The target is a PE domain-containing protein from Streptomyces, possibly a single domain of it.

Target sequence: MSDIEALLEELRSLPATRASSARDIEALLAGVKSAAGRWADVLYEIHESAQGLVGPRAEAALEVAFRRAEESYVELEIALSDCVRPPGR

Starting nanobody (VHH), numbered sequentially along the chain: QVQLQESGGGLVQPGGSLRLSCAASGRTFNRRPMSWFRQAPGKEREFVATAFLSVDTTFYADSVQGRFTVSRDNAKNTVYLQMNSLKPEDTAVYYCAISRGLDFDSGYAYWGQGTQVTVSS

Modelled complex:
């Protein structure tokens, strides 16, 4: 399964219902985090494949796009980790 | 293929410090997160720390938070684990690993051979 096909499957499996509880948010974040990781993997492969095939401005922009996707994934991982902690620990 | 080589293990007294290194060969893994795991005798392998390619954010197991620091040199495809305030319970074989993808749930594609860390008087 290609990275793009894997991403599509992750997106199709997301809950359709708007979140109205902490449990709903946790489930949505888990799915969105997984999809964000897949998207970053797609950008990683594009950046790797484009090296030597595009100009230096395009290479730099693709590197930034991947870096921002990685940053997005990391923040989603942090958000999910915080959701699973009990209130008042 | 991709090969990972850990180094820097050894015998150290409680309260001491060690710095582990893990060098990776191969171009495609230089964009994947690199992680440290450890396995004590008779126990399951456990997560220790992860460093990402582009972000400064790091993740640590609760048992090492505040004592261990993971860092990465992307130009050398090398990850480091600075271990301070070492305790006897840190005794283990330490492994580095390269993630299969960005998501932690994707698992790990490559593992090193391991380096022994022993914390004892």
């Amino acid at each position: 399964m290609s990275d793009i096909e894997a991403l599509l499957e992750e997106l199709r499996s997301l809950p359709a219902t708007r979140a109205s509880s902490a449990r709903d948010i946790e489930a949505l974040l888990a799915g969105v985090k997984s999809a964000a990781g897949r998207w970053a993997d797609v950008l990683y492969e594009i950046h790797e494949s484009a090296q030597g095939l595009v100009g230096p401005r395009a290479e730099a922009a693709l590197e930034v796009a991947f870096r921002r996707a990685e940053e997005s994934y990391v923040e989603l991982e942090i958000a999910l980790s915080d959701c699973v902690r009990p209130p008042g620990r | 293929q991709v090969q990972l080589q850990e180094s820097g293990g050894g015998l150290v007294q409680p309260g001491g410090s060690l710095r582990l290194s893990c060098a990776a060969s191969g171009r495609t893994f230089n964009r994947r997160p690199m992680s440290w795991f450890r396995q004590a005798p008779g126990k399951e392998r456990e997560f220790v720390a992860t460093a990402f390619l582009s972000v400064d954010t790091t993740f640590y197991a609760d048992s090492v938070q505040g004592r261990f620091t993971v860092s990465r040199d992307n130009a050398k495809n090398t990850v480091y684990l600075q271990m301070n305030s070492l305790k006897p319970e840190d005794t283990a074989v330490y492994y580095c690993a390269i993630s299969r993808g960005l998501d932690f749930d994707s698992g790990y594609a490559y593992w090193g051979q391991g380096t022994q860390v022993t914390v004892s008087s």

Every structure here, and every gain, loss or tie, was computed rather than measured.

## Mutant 1: R32I and F52K

Combining R32I in CDR1 with F52K in CDR2 ranked lower than the starting design, which remained the incumbent. The binder's Arg32 had formed salt bridges with the target's Asp41 and Glu45 and leaned on Tyr44, while its Phe52 had covered the target's Glu70, Tyr73 and Val74. The mutant could not be placed reliably. Removing a complementary charge or replacing a well-seated ring with a flexible cation could each have hurt.

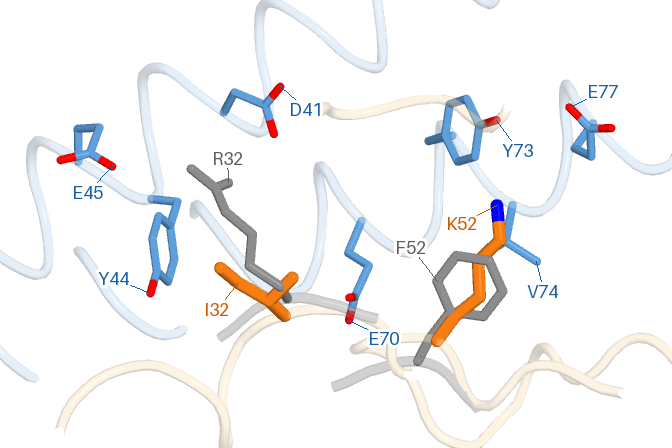
R32I and F52K, laid onto the earlier pose near the target's Asp41, Tyr44, Glu70 and Tyr73, with old side chains gray, new ones orange and target residues blue. Here and below, any dashes link polar atoms that lie close in one sampled model; only those that persist from model to model count as bonds in the text.

## Mutant 2: D103M

The CDR3 edit D103M ranked lower than the incumbent. The binder's Asp103 had paired with the target's Lys33, hydrogen-bonded to Ser34 and Tyr73, and rested against the Tyr73 ring. Methionine removed a negative charge close to the target's Glu77, but no dependable pose emerged. The carboxylate's polar contacts were probably worth more than relief from that repulsion.

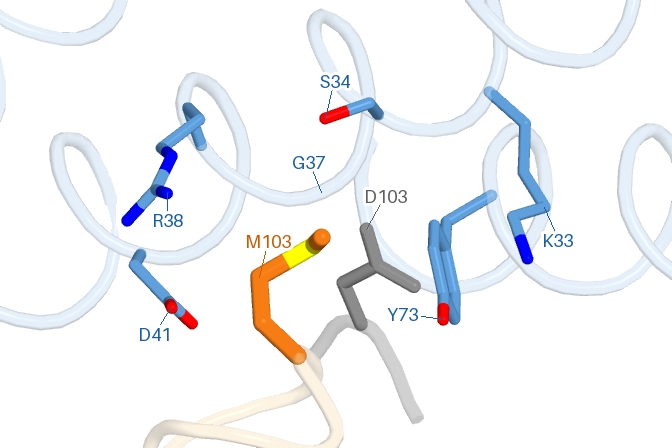
D103M beside the target's Lys33, Ser34 and Tyr73.

## Mutant 3: T57V and D103W

With T57V in CDR2 and D103W in CDR3, the design ranked lower. The binder's Thr57 had touched the target's Val74, and valine offered a similar shape without the hydroxyl. Tryptophan was the more drastic edit, putting a bulky ring where aspartate had bonded to the target's Lys33, Ser34 and Tyr73. The binding mode was uncertain, and the effect of T57V could not be separated out.

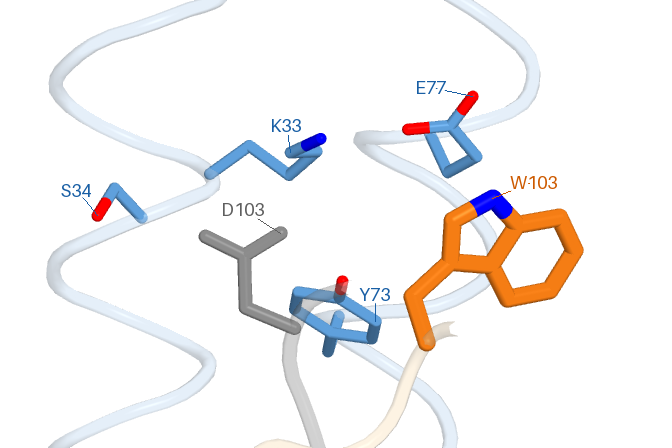
D103W near the target's Lys33, Ser34, Tyr73 and Glu77.

## Mutant 4: R31F

R31F in CDR1 ranked about level with the incumbent and was not kept. Phenylalanine lay against the target's Tyr44, as arginine had. Elsewhere, the binder's Leu53 reached Tyr44 and its Arg32 lost the salt bridge to the target's Glu45. Either a ring or a long arginine side chain seemed able to cover this tyrosine.

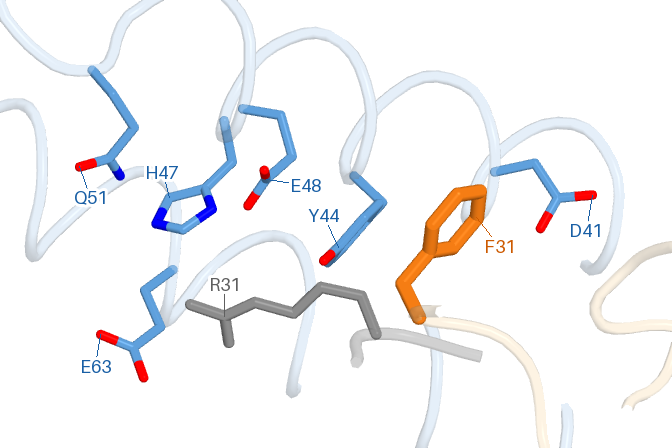
R31F by the target's Asp41, Tyr44 and Glu63.

## Mutant 5: F104L

F104L in CDR3 ranked higher and became the incumbent. The binder's Phe104 had rested on the target's Glu77 and made a backbone hydrogen bond to Tyr73. Leucine kept that bond but gave up the Glu77 contact, and the binder's Arg32 lost its salt bridge to Glu45. These losses did not explain the gain, although a purely nonpolar ring may have been a poor neighbor for a carboxylate.

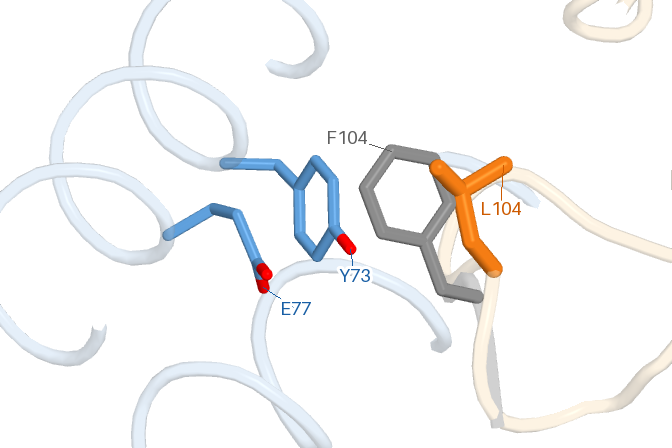
F104L next to the target's Tyr73 and Glu77.

## Mutant 6: V55Y

The CDR2 edit V55Y sent the design far lower in rank. The binder's Val55 had nestled against Glu70 and Glu71 on a target helix. With tyrosine there, the complex had no trustworthy arrangement. A compact side chain apparently suited this close approach, and the long ring may not have had room.

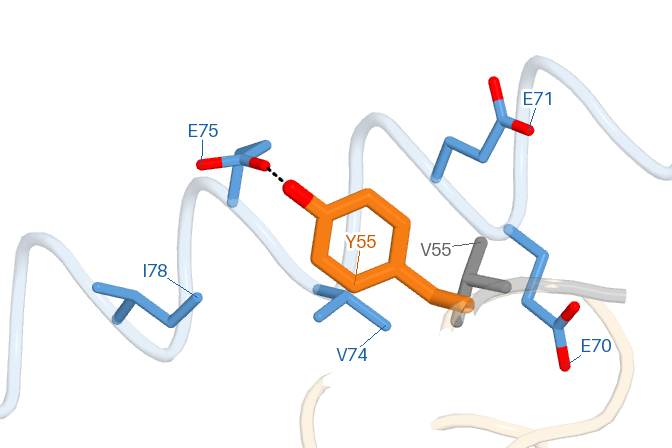
V55Y near the target's Glu70, Glu71 and Val74.

## Mutant 7: R32Q

R32Q ranked far lower than the incumbent. The binder's Arg32 had held a salt bridge to the target's Asp41 and lain along Tyr44. Glutamine is polar but shorter and uncharged, and the mutant found no convincing position on the target. This suggested that a positive charge was useful facing this acidic stretch.

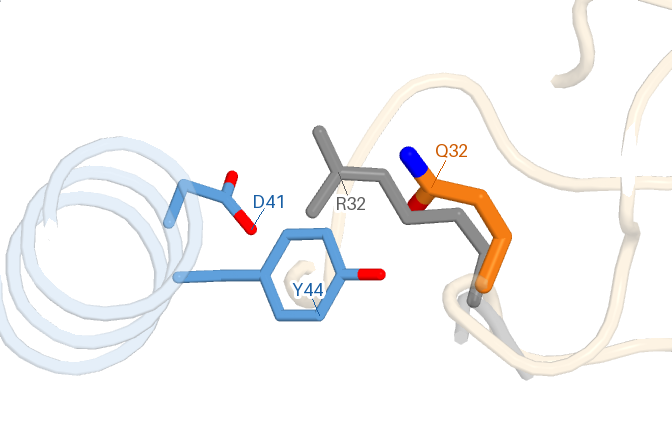
R32Q facing the target's Asp41 and Tyr44.

## Mutant 8: R32K

For R32K the ranking was essentially unchanged, so arginine stayed. The binder's Lys32 preserved the salt bridge to the target's Asp41 but not the contact with Tyr44. Set beside the glutamine result, this implied that the charge mattered more than arginine's particular shape.

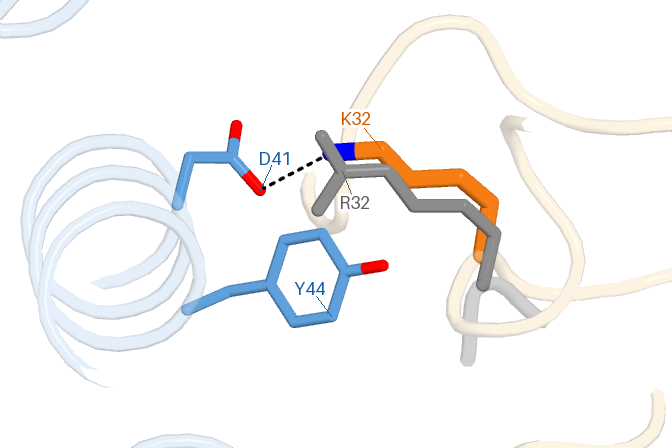
R32K facing the target's Asp41 and Tyr44.

## Mutant 9: L102V

A higher rank followed L102V in CDR3, and the edit was carried forward. The binder's Leu102 had sat among the target's Gly37, Ala40, Glu70 and Tyr73, with its backbone hydrogen-bonded to Asp41. Valine kept this arrangement but traded Glu70 for Phe66, a better match for a nonpolar side chain. Its shorter, branched shape may have fitted more snugly between the target's helices.

The gain came despite losses in CDR1. The binder's Arg31 lost a salt bridge to the target's Glu63, and Arg32 drew back from Asp41 and Tyr44.

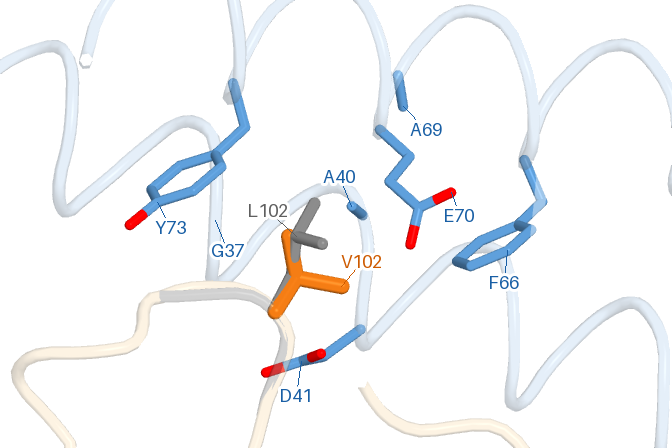
L102V among the target's Gly37, Ala40, Phe66 and Tyr73.

## Mutant 10: R32Y and D103L

Together, R32Y and D103L ranked far lower. The binder's Arg32 had by then only grazed the target, whereas tyrosine settled against the target's Tyr44. Leu103 spread over the target's Ser34, Gly37, Arg38 and Tyr73, but lacked aspartate's salt bridge to Lys33 and hydrogen bond to Tyr73. The binder's Val102 also lost touch with Gly37. The new packing seemed a poor exchange for polar interactions, though neither edit could be blamed alone.

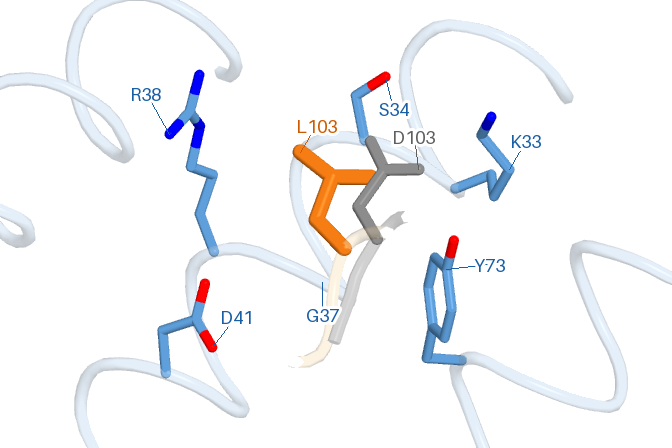
D103L near the target's Lys33, Ser34, Gly37, Arg38 and Tyr73.

## Mutant 11: D103F

On its own, D103F placed far lower than the incumbent. Phenylalanine could supply neither the charge that the binder's Asp103 had offered the target's Lys33 nor its side-chain hydrogen bonding to Tyr73. The pose was left unresolved. As with methionine, a larger nonpolar group appeared ill suited to this polar site.

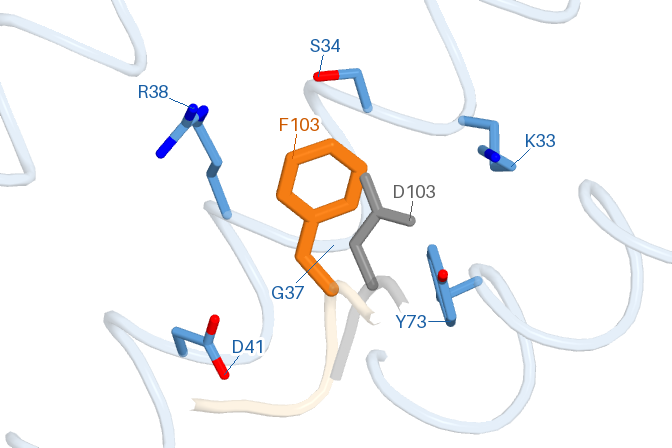
D103F beside the target's Lys33, Ser34 and Tyr73.

## Mutant 12: R32K and P33A

The CDR1 pair R32K and P33A ranked neither clearly higher nor lower, and was set aside. The binder's Arg32 had only brushed the target's Asp41, Tyr44 and Glu45, and lysine made no lasting contact. Neither proline nor alanine at binder position 33 engaged the target consistently. The tie was in keeping with edits at the fringe of the interface that preserved the loop's charge.

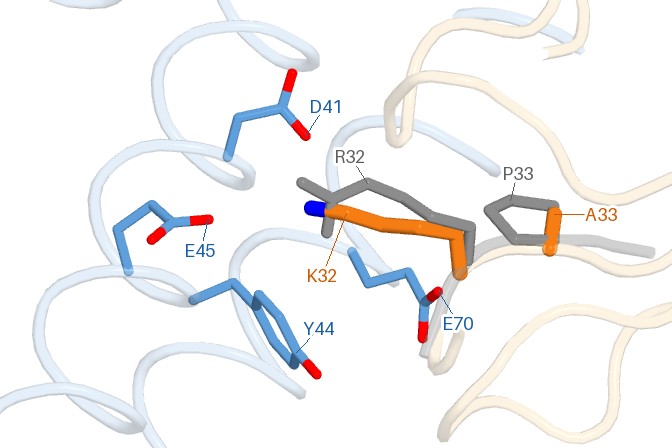
R32K and P33A near the target's Asp41, Tyr44 and Glu45.

## Mutant 13: V102A

V102A came out far lower in rank. The binder's Val102 had filled the space bounded by the target's Gly37, Ala40, Phe66 and Tyr73 while its backbone bonded to Asp41. The alanine mutant had no well-defined placement, probably because a lone methyl group left that hollow underfilled. With leucine also ranking below valine, the site seemed to select for an intermediate size.

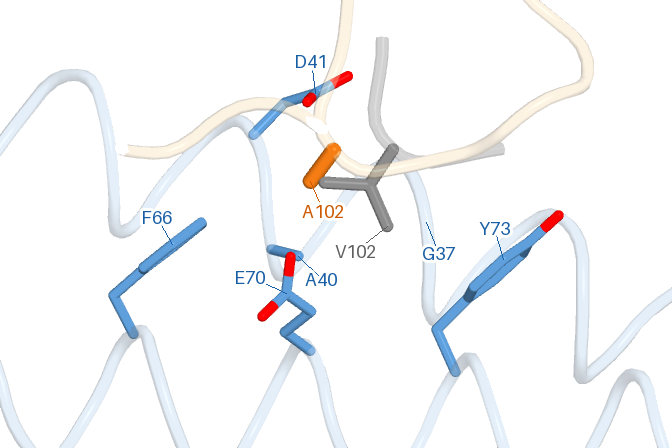
V102A among the target's Gly37, Ala40, Phe66 and Tyr73.

## Mutant 14: L53S

L53S in CDR2 ranked higher and took over as the incumbent. The binder's Leu53 had touched the target's Phe66 and hydrogen-bonded to Glu70 through its backbone. Serine left Phe66 and bonded to Glu70 through its side chain. Meanwhile, the binder's Arg31 came to lie against Phe66 and regained its salt bridge to Glu63. The small residue may have helped both by offering a hydroxyl to a carboxylate and by making room for the arginine.

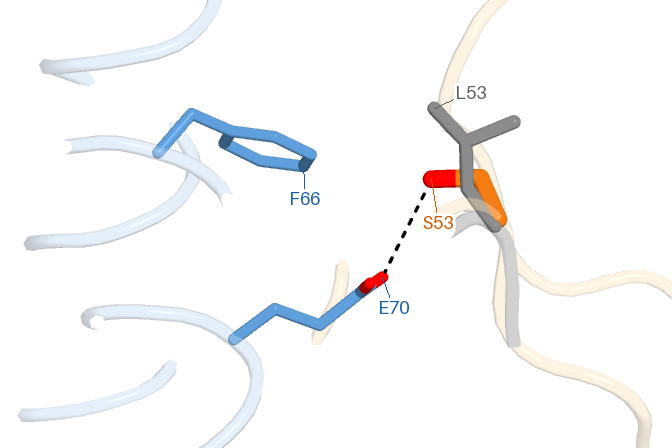
L53S next to the target's Phe66 and Glu70.

## Mutant 15: D103W

Tried without another edit, D103W ranked far lower. The binder's Trp103 stretched across the target's Ser34, Gly37, Arg38 and Tyr73, but aspartate's salt bridge to Lys33 and hydrogen bonds to Ser34 and Tyr73 were gone. The binder's Val102 lost its Gly37 contact, as it had in the mutant carrying Leu103. Bulk here appeared to sacrifice polar bonds and disturb the seating of the neighboring valine.

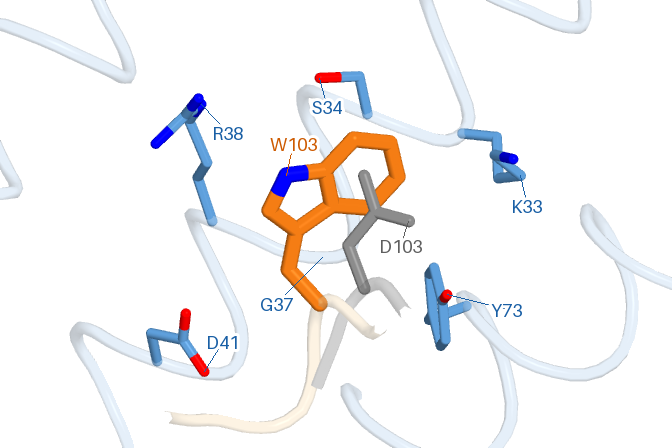
D103W near the target's Lys33, Ser34, Gly37, Arg38 and Tyr73.

## Mutant 16: F52Y and F59L

The CDR2 edits F52Y and F59L put the design far lower than the incumbent. The binder's Tyr52 met the target's Glu70, Tyr73 and Val74 just as phenylalanine had. Leu59, however, made no sustained contact where Phe59 had covered the target's Val74, Glu77 and Ile78. Also lost were the salt bridge from the binder's framework Asp62 to the target's Arg85 and the backbone bond from the binder's Leu104 to Tyr73. The contacts pointed toward F59L, but a cost from the added hydroxyl at position 52 could not be excluded.

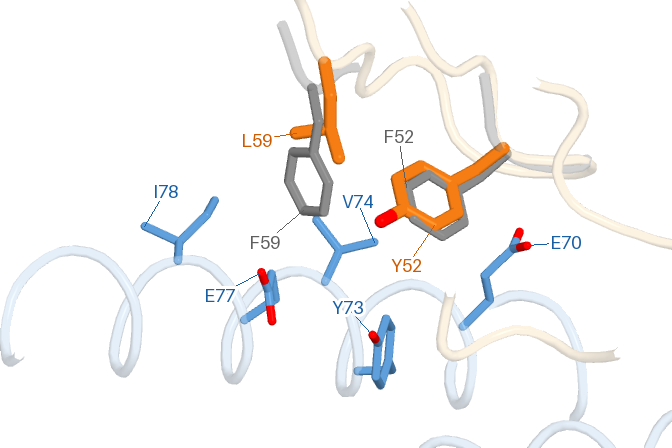
F52Y and F59L along the target's Glu70, Tyr73, Val74, Glu77 and Ile78.

## Mutant 17: L104Y and D105T

L104Y with D105T, both in CDR3, ranked higher, and both were kept. The binder's Leu104 had contributed only a backbone hydrogen bond to the target's Tyr73. In place of that bond, tyrosine lay against Tyr73 and Glu77 and hydrogen-bonded to Glu77. The binder's Thr105 only skimmed the target's Lys33 and Tyr73, giving up the salt bridge that Asp105 had made to Lys33.

Unlike the original phenylalanine, tyrosine could offer Glu77 a polar partner. That was a plausible source of the gain, though the edits were not tested apart.

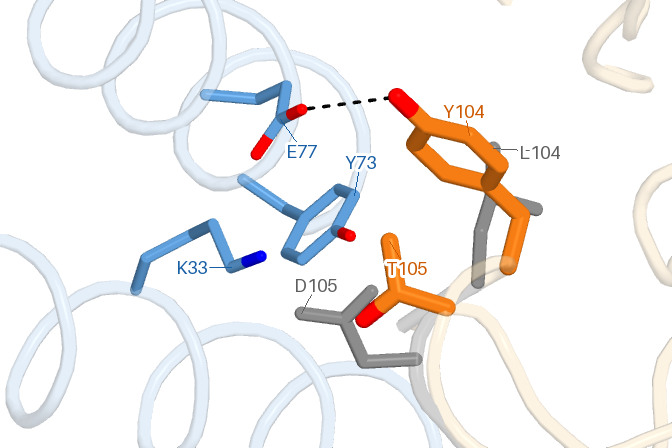
L104Y and D105T near the target's Lys33, Tyr73 and Glu77.

## Mutant 18: D103E

The conservative edit D103E ranked far lower and was dropped. In the incumbent, the binder's Asp103 touched and hydrogen-bonded to the target's Tyr73 but no longer paired with Lys33. Glutamate kept the Tyr73 interactions and reached Lys33, and the binder's Arg32 regained its salt bridge to Asp41. The contacts did not account for the fall. Aspartate's short length may have mattered along with its charge.

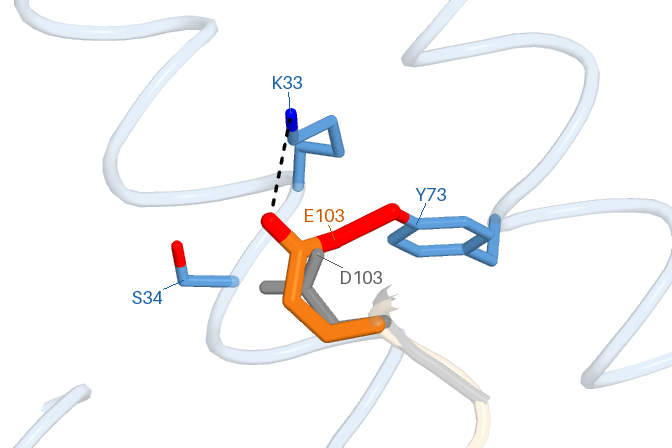
D103E beside the target's Lys33, Ser34 and Tyr73.

## The resulting design

The best design overall was mutant 17, which differed from the start by L53S, L102V, F104Y (by way of leucine) and D105T. It ranked far higher than the starting nanobody, and its interface was predicted with confidence.

Final sequence: QVQLQESGGGLVQPGGSLRLSCAASGRTFNRRPMSWFRQAPGKEREFVATAFSSVDTTFYADSVQGRFTVSRDNAKNTVYLQMNSLKPEDTAVYYCAISRGVDYTSGYAYWGQGTQVTVSS

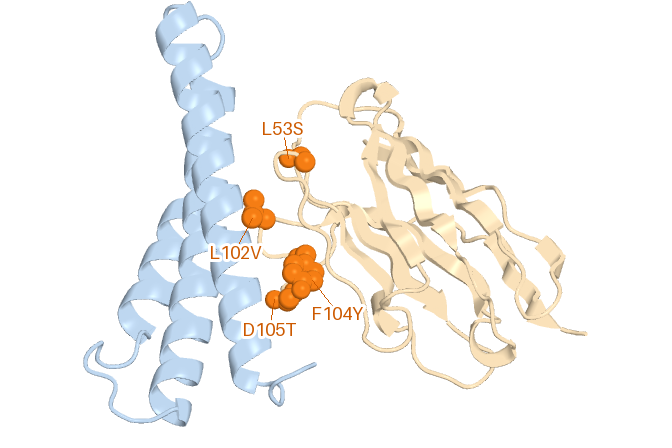
The whole final complex, with the target pale blue, the binder pale orange and side chains that differ from the start as orange spheres.

## What the predictions favor

The predictions favor a close fit of CDR3 around the target's Tyr73. Binder position 102 does best with valine, which fills the hollow by the target's Gly37, Ala40 and Phe66 while its backbone bonds to Asp41. Position 103 favors aspartate, hydrogen-bonded to Tyr73, over every replacement tried, including glutamate. Tyrosine at 104, tested together with threonine at 105, offers both a ring and a hydroxyl to the target's Glu77.

Along the target helix from Arg67 to Ile78, the favored binder has phenylalanines at 52 and 59, small serines at 53 and 54 near Glu70, and compact Val55 and Thr57 against Val74. At the edges, its Arg31 covers the target's Tyr44 and Phe66 and pairs with Glu63, and its Asp62 meets Arg85. A positive residue at binder position 32 looks the safer choice, although it contributes little direct contact in the final model.

The predictions argue against a large ring at binder position 55, alanine at 102, anything larger than aspartate at 103 and, less certainly, losing the ring at 59. Extra packing or additional salt bridges alone did not ensure a higher rank, and side-chain size appeared to matter as much as chemistry.